Mutating a minibinder against phosphoribosyl-dephospho-CoA transferase

The starting design was a helical minibinder of 78 residues, aimed at phosphoribosyl-dephospho-CoA transferase from Enterobacterales. All structures and binding outcomes here were computed, and none was measured in an experiment.

Target sequence, possibly one domain of the protein: MQRISFALSRRRCWRRVRSCLPRRFTAYAPVGAAIALSEHDWPWRWGITGSTGYALATQQPTLHAASDLDLVIRAPEPLARDTLQRWQAQTDTLACRVDTQVETPSGAFALSEWLREGRALVKTVTGPILTASPWSRELQ

Starting design: MKKLVKLFKPHVEYIIEFLLVFVTDMTREDAIKMVENNLDITVESFKNFLREEGLDANVSNEKLKEILKDILEEIKGE

The predicted pose of the binder on its target:
């Protein structure tokens, strides 16, 4: 229920904003990528970081079409590998490079590294830990 | 002046709604605070929007910042 409500709320809000959007905002590759990704139903909370989001919303001159889009997935519980693979595949089709971090209770890790290597550095409060099990209670 | 607010307020509302939709852990209060902390950038963004529409604000940046502050107070009251 919560995941369905989150997805519907995000899409409904964006459609309202999109109707007011100046023409060139949707041609801006990171904004276009975020919009395209939001058209899917993902079973987790995700988004852009705050300062990057403001720069995108206002089309700051220091951003350009080749800029990376940095995304976060909130993962308080283990996520299904096959669904994460579908997310990565979708982000790989976008017009800009997408870097996805997965945030667990122990810390964040890079999704592409996890999917490619079967392990990732989890950035914990005591430092980075290389693990195959980012949600392990031993890391917490 | 009224015509300028009619264009500027929706522009500010777009920025706030963009933040609420696409930025993680963003509350309405946080989004408003970000606009307050980025007045110059927001004025420049609006001027770029106007130029793209073939328009000119025809007032100083300082006046636009005054208008922006008034808009933010309106939005806070909603």
């Amino acid at each position: 229920m919560q995941r369905i409500s989150f997805a519907l709320s995000r899409r409904r809000c964006w459609r309202r904003v999109r109707s007011c959007l100046p023409r060139r905002f949707t041609a801006y590759a990171p904004v276009g990528a975020a919009i395209a990704l939001s058209e899917h139903d993902w079973p987790w909370r995700w988004g852009i970081t705050g300062s990057t989001g403001y720069a995108l919303a206002t089309q700051q001159p220091t951003l350009h079409a080749a800029s990376d889009l940095d995304l976060v997935i909130r993962a308080p519980e283990p996520l299904a590998r096959d669904t994460l693979q579908r997310w990565q595949a979708q982000t790989d089709t976008l017009a800009c490079r997408v870097d996805t971090q997965v945030e667990t209770p122990s810390g964040a890790f890079a999704l592409s590294e996890w999917l490619r290597e079967g392990r990732a550095l989890v950035k914990t409060v005591t430092g980075p830990i290389l693990t195959a099990s980012p949600w392990s209670r031993e890391l917490q | 002046m009224k015509k300028l607010v009619k264009l500027f307020k929706p522009h500010v509302e777009y920025i706030i709604e963009f933040l609420l939709v696409f930025v993680t852990d963003m509350t309405r209060e946080d989004a408003i605070k970000m606009v307050e902390n980025n007045l110059d950038i927001t004025v420049e963004s609006f001027k770029n929007f106007l130029r793209e529409e073939g328009l000119d604000a025809n007032v100083s940046n300082e006046k636009l910042k005054e208008i922006l502050k008034d808009i933010l107070e309106e939005i806070k009251g909603e």

The binder's first helix laid Tyr14, Phe18 and Phe22 along a largely nonpolar target surface that included Trp14, Val17, Leu21, Phe25, Val31, Ile35 and Ala57. The backbones of binder Phe22 and Thr24 hydrogen-bonded to that of target Ile48, and binder Asp25 formed salt bridges with target Arg45 and Arg74. The second and third helices gathered around target Tyr54 and Thr58. Each candidate was made from the incumbent, the best design at that point, and compared with it.

The predicted outcome of Tyr14His + Phe18Leu + Val21Phe for engagement of the target was a large loss. Binder Phe18 had reached target Trp14, Val31, Gly53, Leu56 and Ala57, whereas leucine kept only Ala57 of these and turned to Leu21 and Phe25. His14 let go of target Val17 and Ala57, and the bulky Phe21 spread over target Trp14, Val17, Ile35 and Ser38. The binder shifted, breaking the backbone bond from its Thr24 to target Ile48. No single mutation could be blamed, and all were dropped.

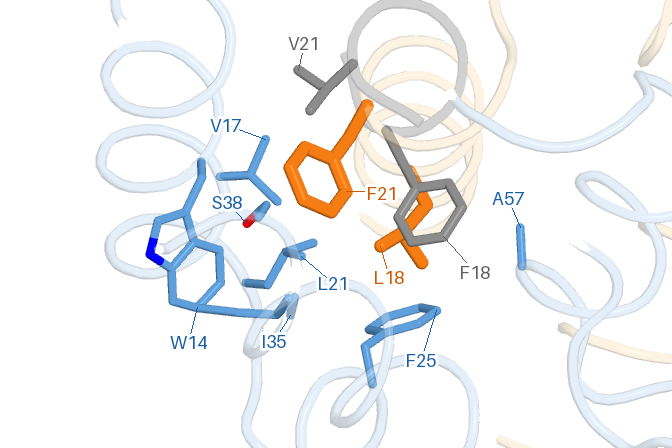
Phe18Leu and Val21Phe near target Trp14, Val17, Leu21, Phe25, Ile35 and Ala57, with old side chains in gray, new ones in orange and target residues in blue. These views use one predicted model apiece and draw its polar contacts as dashes; the description keeps to bonds found in a majority of the models.

Glu17Arg + Phe18Tyr + Phe22Val was likely, relative to the incumbent, to be highly detrimental to binding. The candidate could not be placed reliably on the target, so there were no new contacts to read. It added a hydroxyl to one ring in nonpolar surroundings, removed another ring and brought positive charge toward an arginine-rich target. Any of these might have mattered, and the starting design stayed.

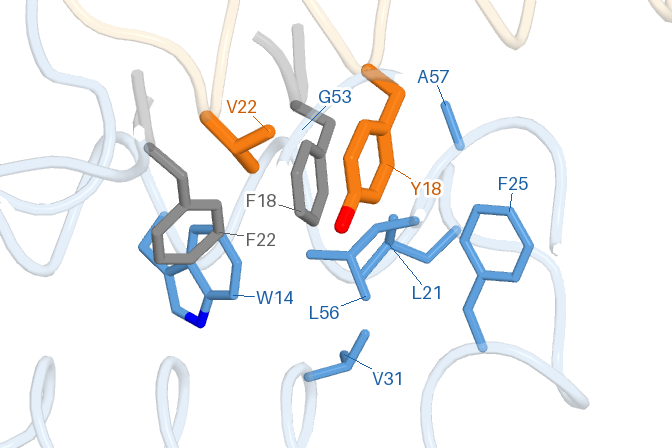
Phe18Tyr and Phe22Val with target Trp14, Leu21, Phe25, Val31, Gly53, Leu56 and Ala57.

Once Phe22Tyr was introduced, the design became a far weaker binder in the prediction. The original ring had rested against target Trp14, Ala34 and Ile35, and with tyrosine no trustworthy binding position emerged. Since the only difference was a hydroxyl, the site probably lacked either room or a hydrogen-bond partner for it. Phenylalanine was retained.

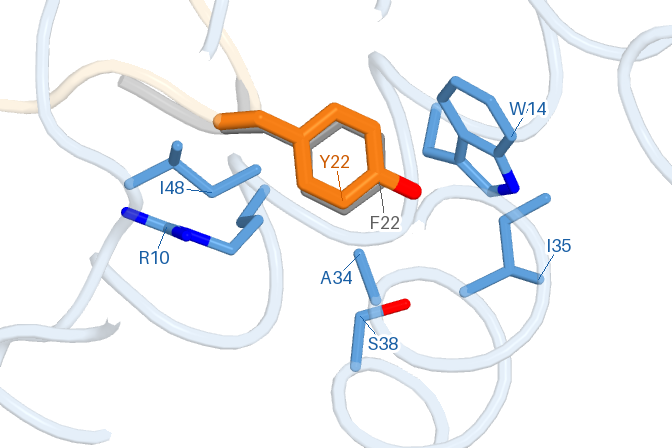
Phe22Tyr, laid onto the earlier design's pose, among target Arg10, Trp14, Ala34, Ile35, Ser38 and Ile48.

The entry for Val23Thr read: predicted to be an equivalent binder. Valine in this binder loop had only grazed target Ile48, Thr49, Gly50 and Gly53. Threonine, similar in shape but polar, sat more closely against Ile48, Thr49 and Gly50, and binder Pro10 met target Cys20. The position seemed to tolerate either small branched residue, and the incumbent was unchanged.

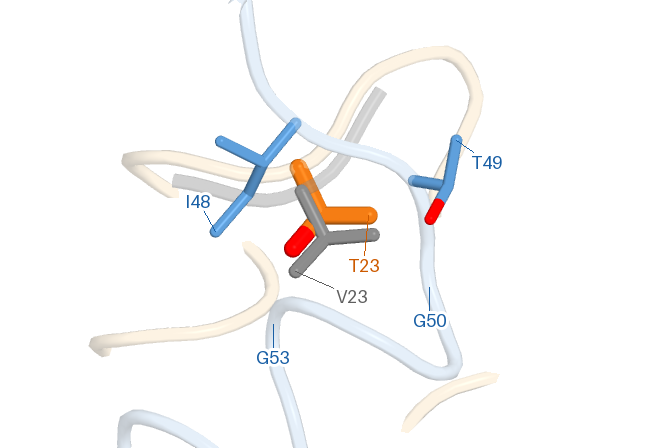
Val23Thr beside target Ile48, Thr49, Gly50 and Gly53.

Against the target, the Pro10Glu variant was predicted to perform on par with the incumbent. Neither residue at this spot in the first helix made lasting contact with the target, which probably explained the indifference. A new hydrogen bond from the backbone of binder Leu20 to target Arg10 brought no evident benefit, and the mutation was not kept.

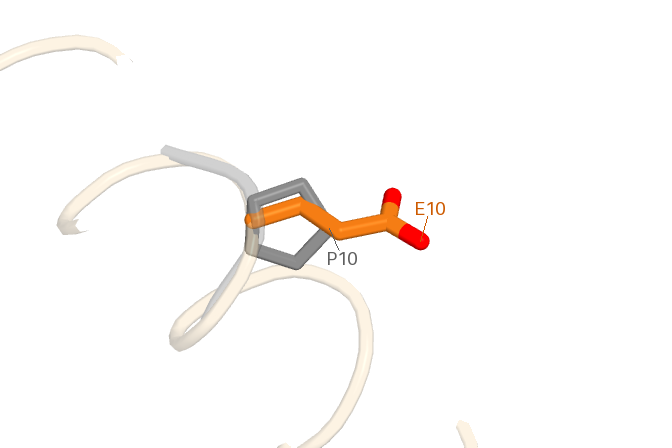
Pro10Glu, with no target residue close enough to be drawn.

Phe18Thr, when compared with the incumbent, produced looser predicted binding. Of the broad patch the ring had covered, threonine touched only target Ala57. Binder Phe22 picked up target Ile48 and Leu56, but binder Tyr14 lost target Val17 and binder Val21 stopped packing against target Arg10. A short, polar side chain apparently could not fill the space, so the mutation was discarded.

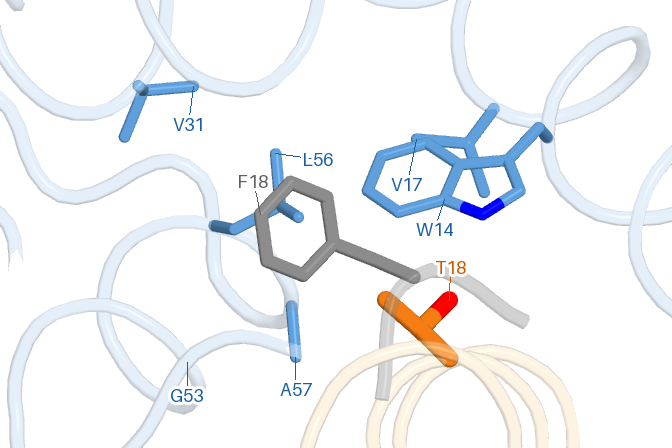
Phe18Thr facing target Trp14, Val17, Val31, Gly53, Leu56 and Ala57.

The computed outcome of Glu17Leu was essentially no change. Glutamate had leaned on target Val17, and leucine touched both Val17 and Cys13, while binder Val21 gave up Cys13. Binder Phe18 also reached target Phe25, and the backbone of binder Asn38 bonded to target Tyr54. Leucine suited its nonpolar neighbours, but may largely have taken over an existing contact. The starting design remained the incumbent.

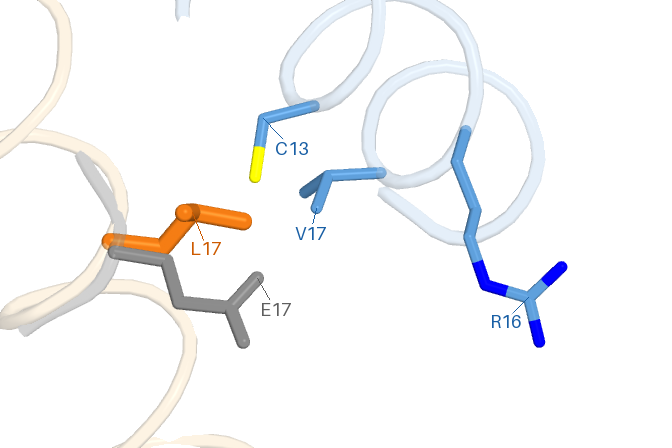
Glu17Leu next to target Cys13, Arg16 and Val17.

Phe18Leu, this time alone, was expected to be detrimental to binding. Like threonine, leucine held only target Ala57, and binder Phe22 again took up target Ile48 and Leu56. The binder shifted, losing the backbone hydrogen bonds from its Val21 to target Arg10 and from its Thr24 to target Ile48. Hydrophobicity by itself seemed insufficient here without the ring's reach and flat shape, and Phe18 stayed.

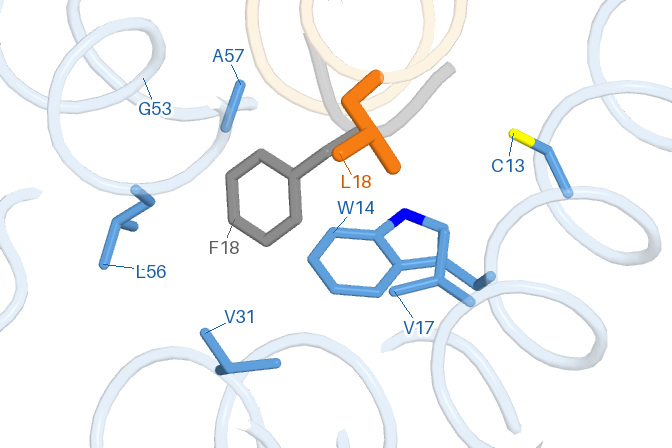
Phe18Leu with target Trp14, Val17, Val31, Gly53, Leu56 and Ala57.

With Ile41Gln introduced, the design became a tighter binder in the model. Isoleucine on the third helix had lain against target Thr58 and Gln60, and glutamine lay against Tyr54 and Gln60. A flexible, polar side chain plausibly suited this polar edge, although it formed no hydrogen bond to the target. Farther off, binder Tyr14 traded target Val17 for Pro22, binder Phe18 gained target Phe25, and binder Thr24 added a hydrogen bond to the backbone of target Ile48. This candidate became the incumbent.

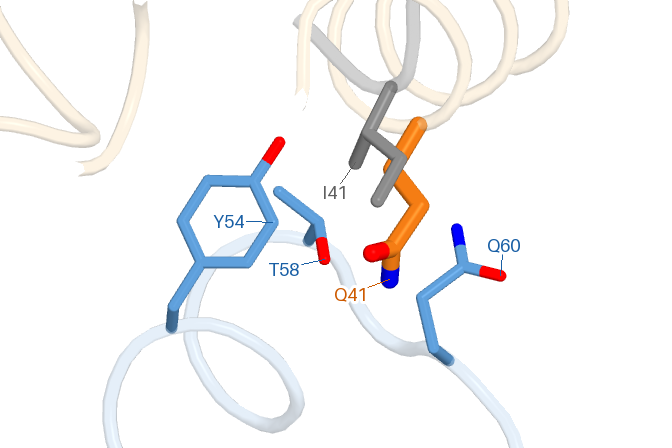
Ile41Gln beside target Tyr54, Thr58 and Gln60.

The entry for Thr24Leu read: predicted to be an improved binder. Threonine had packed against target Gly47 and Arg74, with side-chain hydrogen bonds to Arg74 and the Ile48 backbone. Leucine gave up those bonds, kept the packing and the backbone-to-backbone link with Ile48, and extended to target Trp46 and Val72. Covering this nonpolar patch appeared to be worth more than the hydroxyl's bonds. Leu24 was carried forward with Gln41.

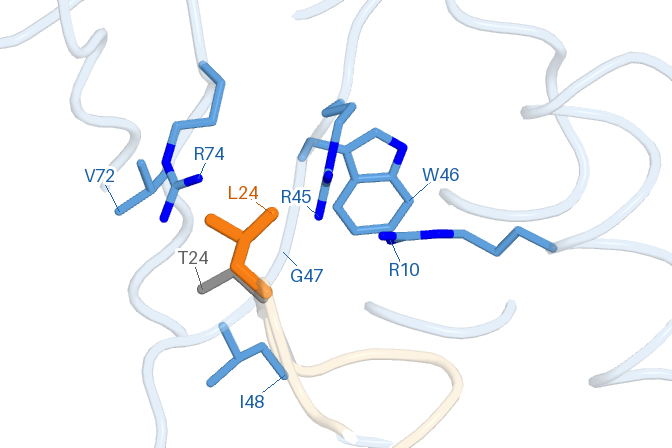
Thr24Leu among target Arg45, Trp46, Gly47, Ile48, Val72 and Arg74.

The Glu17Asp + Phe18Trp + Ser45Tyr variant was predicted to perform far worse than the incumbent. The shorter Asp17 hardly reached target Val17, and Tyr45 touched only target Thr58, as serine had. Trp18 hydrogen-bonded to the backbone of target Gly53 but lost Trp14 and Phe25. Binder Leu19 left Gly53, and the backbones of binder Asn38 and Thr42 lost their bonds to target Tyr54. The larger ring may have pried this region apart, though it was not tested alone. None of the mutations was kept.

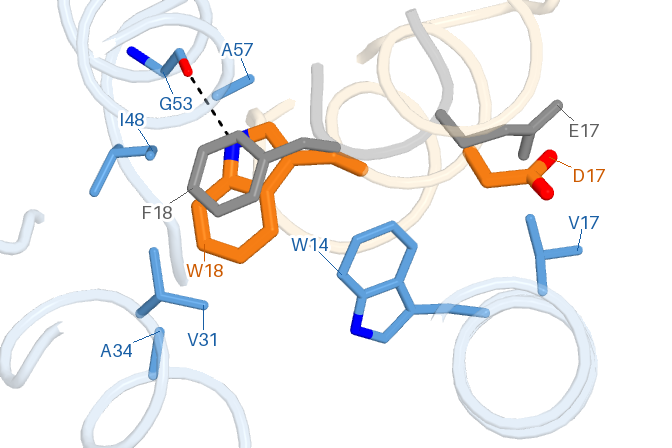
Phe18Trp and Glu17Asp with target Trp14, Val17, Val31, Ala34, Ile48, Gly53 and Ala57.

Tyr14Phe + Leu24Ile + Gln41Ile produced looser binding than the incumbent in the prediction. Phe14 kept target Phe25 but exchanged Leu21 and Ala57 for Val17. Ile24 matched leucine's contacts, and Ile41 regained target Thr58. Binder Phe18 meanwhile lost target Trp14 and Ile48, and binder Phe22 lost target Ser38. Undoing the earlier gain at position 41 could have contributed, but the effects were not separable. The incumbent held.

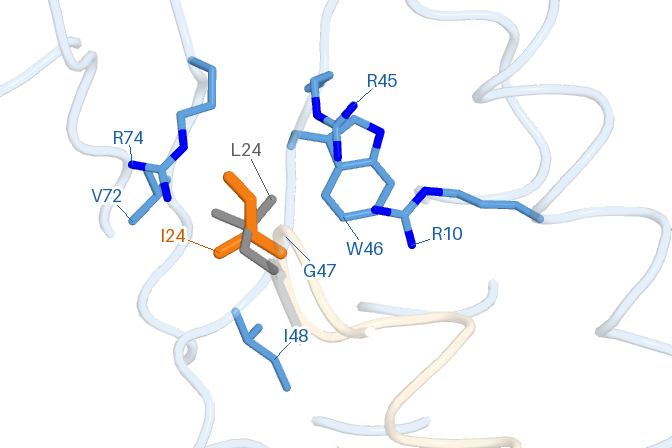
Leu24Ile among target Arg45, Trp46, Gly47, Ile48, Val72 and Arg74.

For Glu17Leu + Thr27Ser + Phe49Tyr, the predicted outcome was an improvement. Leu17 lay against target Leu21, where glutamate had touched Val17, and binder residue 49 moved from target Pro22 to Arg24. Position 27 had no persistent target contact before or after. Binder Ile15 gained target Phe25 and binder Phe22 gained target Val17, while both Phe18 and Phe22 came off target Trp14. Glu17Leu alone had been neutral in the starting design, so the gain could be credited only to the combination in this background. All three mutations joined the incumbent.

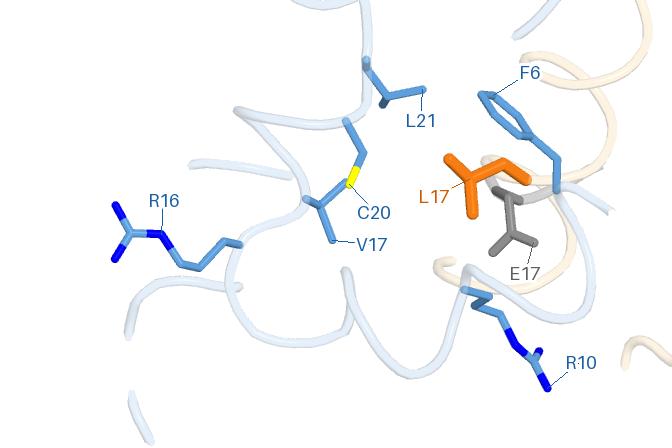
Glu17Leu near target Arg16, Val17, Cys20 and Leu21.

Arg28Pro + Tyr49Gln + Glu78Tyr was likely to be strongly detrimental to binding. Pro28 lost arginine's contact with target Ala7, Gln49 still touched target Arg24, and position 78 remained off the interface. The binder moved, breaking the hydrogen bond from its His11 to target Arg24 and the new contacts of its Ile15 and Phe22. Proline might have disturbed the second helix, or glutamine might have replaced the ring poorly. The set was rejected.

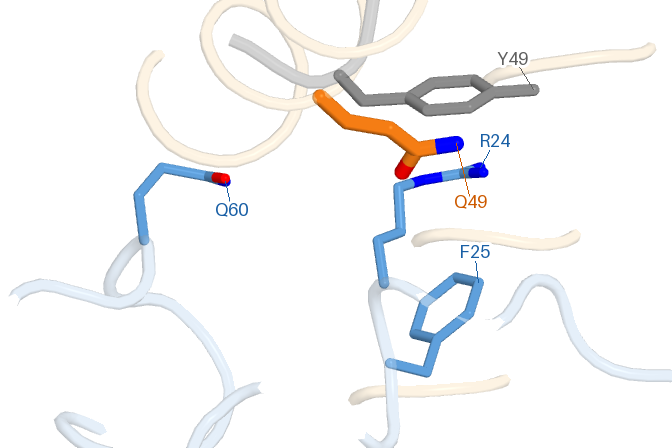
Tyr49Gln with target Arg24, Phe25 and Gln60.

Once His11Trp + Phe18Ser + Met34Ser was introduced, the design was predicted to be a much weaker binder. No dependable bound arrangement was found. In the incumbent, His11 had bonded to target Arg24, Phe18 had filled its nonpolar site, and Met34 had covered target Gly50, Ser51 and Tyr54. Shrinking residue 18 fitted the earlier losses there, but the other mutations could also have hurt. The incumbent stayed.

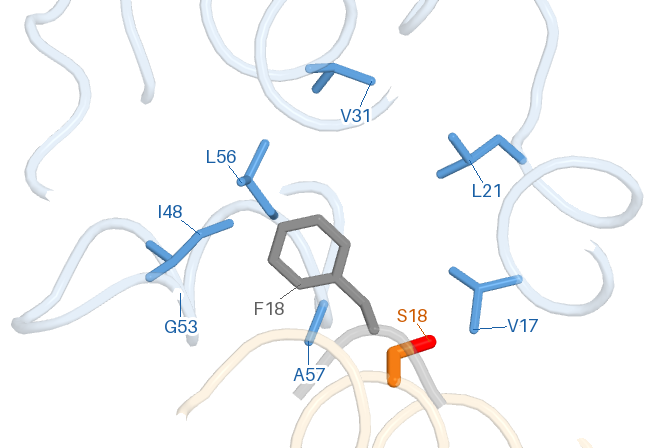
Phe18Ser facing target Val17, Leu21, Val31, Ile48, Gly53, Leu56 and Ala57.

The entry for Glu13Met read: predicted to be an impaired binder. Neither side chain touched the target consistently, yet the binder shifted. Its Phe22 regained target Trp14, while its His11, Tyr14 and Ile15 lost target Arg24, Pro22 and Phe25 respectively. Removing a negative charge near a basic target could have played a part, but the contacts did not explain the shift. Glu13 was retained.

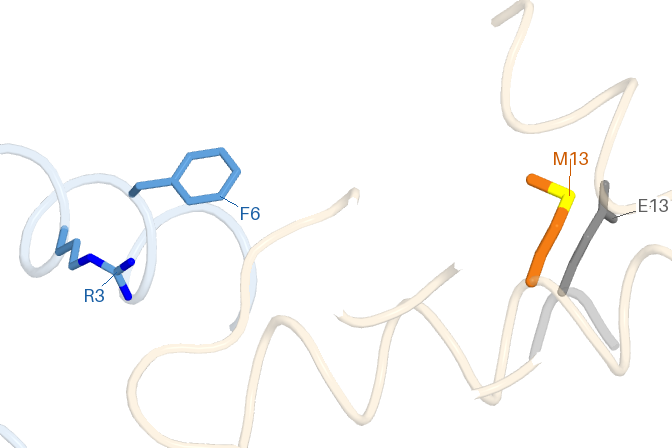
Glu13Met with target Arg3 and Phe6.

The best design overall carried Glu17Leu + Thr24Leu + Thr27Ser + Ile41Gln + Phe49Tyr. It was predicted to bind far better than the starting design, with a confidently modelled interface.

Final design: MKKLVKLFKPHVEYIILFLLVFVLDMSREDAIKMVENNLDQTVESFKNYLREEGLDANVSNEKLKEILKDILEEIKGE

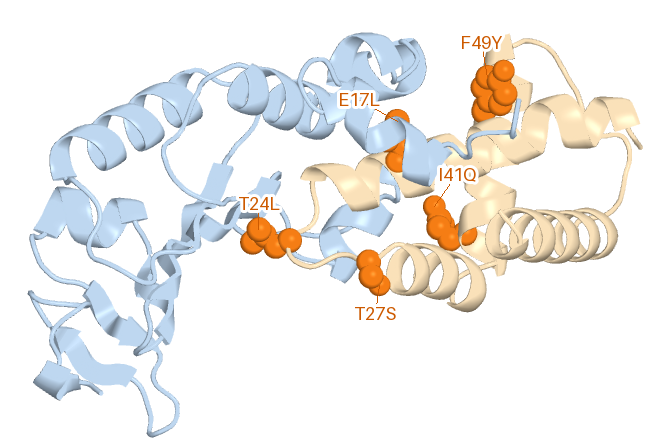
The whole final complex, with the target in pale blue, the binder in pale orange and the side chains that differ from the start as orange spheres.

For this target, the predictions favored phenylalanine at binder positions 18 and 22, the first against target Val31, Ile48, Gly53, Leu56 and Ala57, the second against target Val17, Ala34 and Ile35. They favored leucine at 24, reaching target Trp46 and Val72 while the backbone paired with Ile48, and polar glutamine at 41 beside target Tyr54 and Gln60. Leu17 and Tyr49, along with Ser27, were supported only as a group. Binder Tyr14 on target Leu21 and Phe25, Asp25 between target Arg45 and Arg74, and Met34, Asn38 and Thr42 around target Tyr54 also held the modelled interface, though none was varied alone. Positions 10 and 23 tolerated the substitutions tried.

The predictions argued against smaller side chains at 18, a hydroxyl on the ring at 22, and methionine in place of Glu13, even though that residue lay off the interface. Tyrosine and tryptophan at 18 also fared badly, but only ever alongside other mutations. Unfavorable candidates often shifted the whole binder or cost it hydrogen bonds elsewhere, so a new local contact was not enough to expect tighter binding.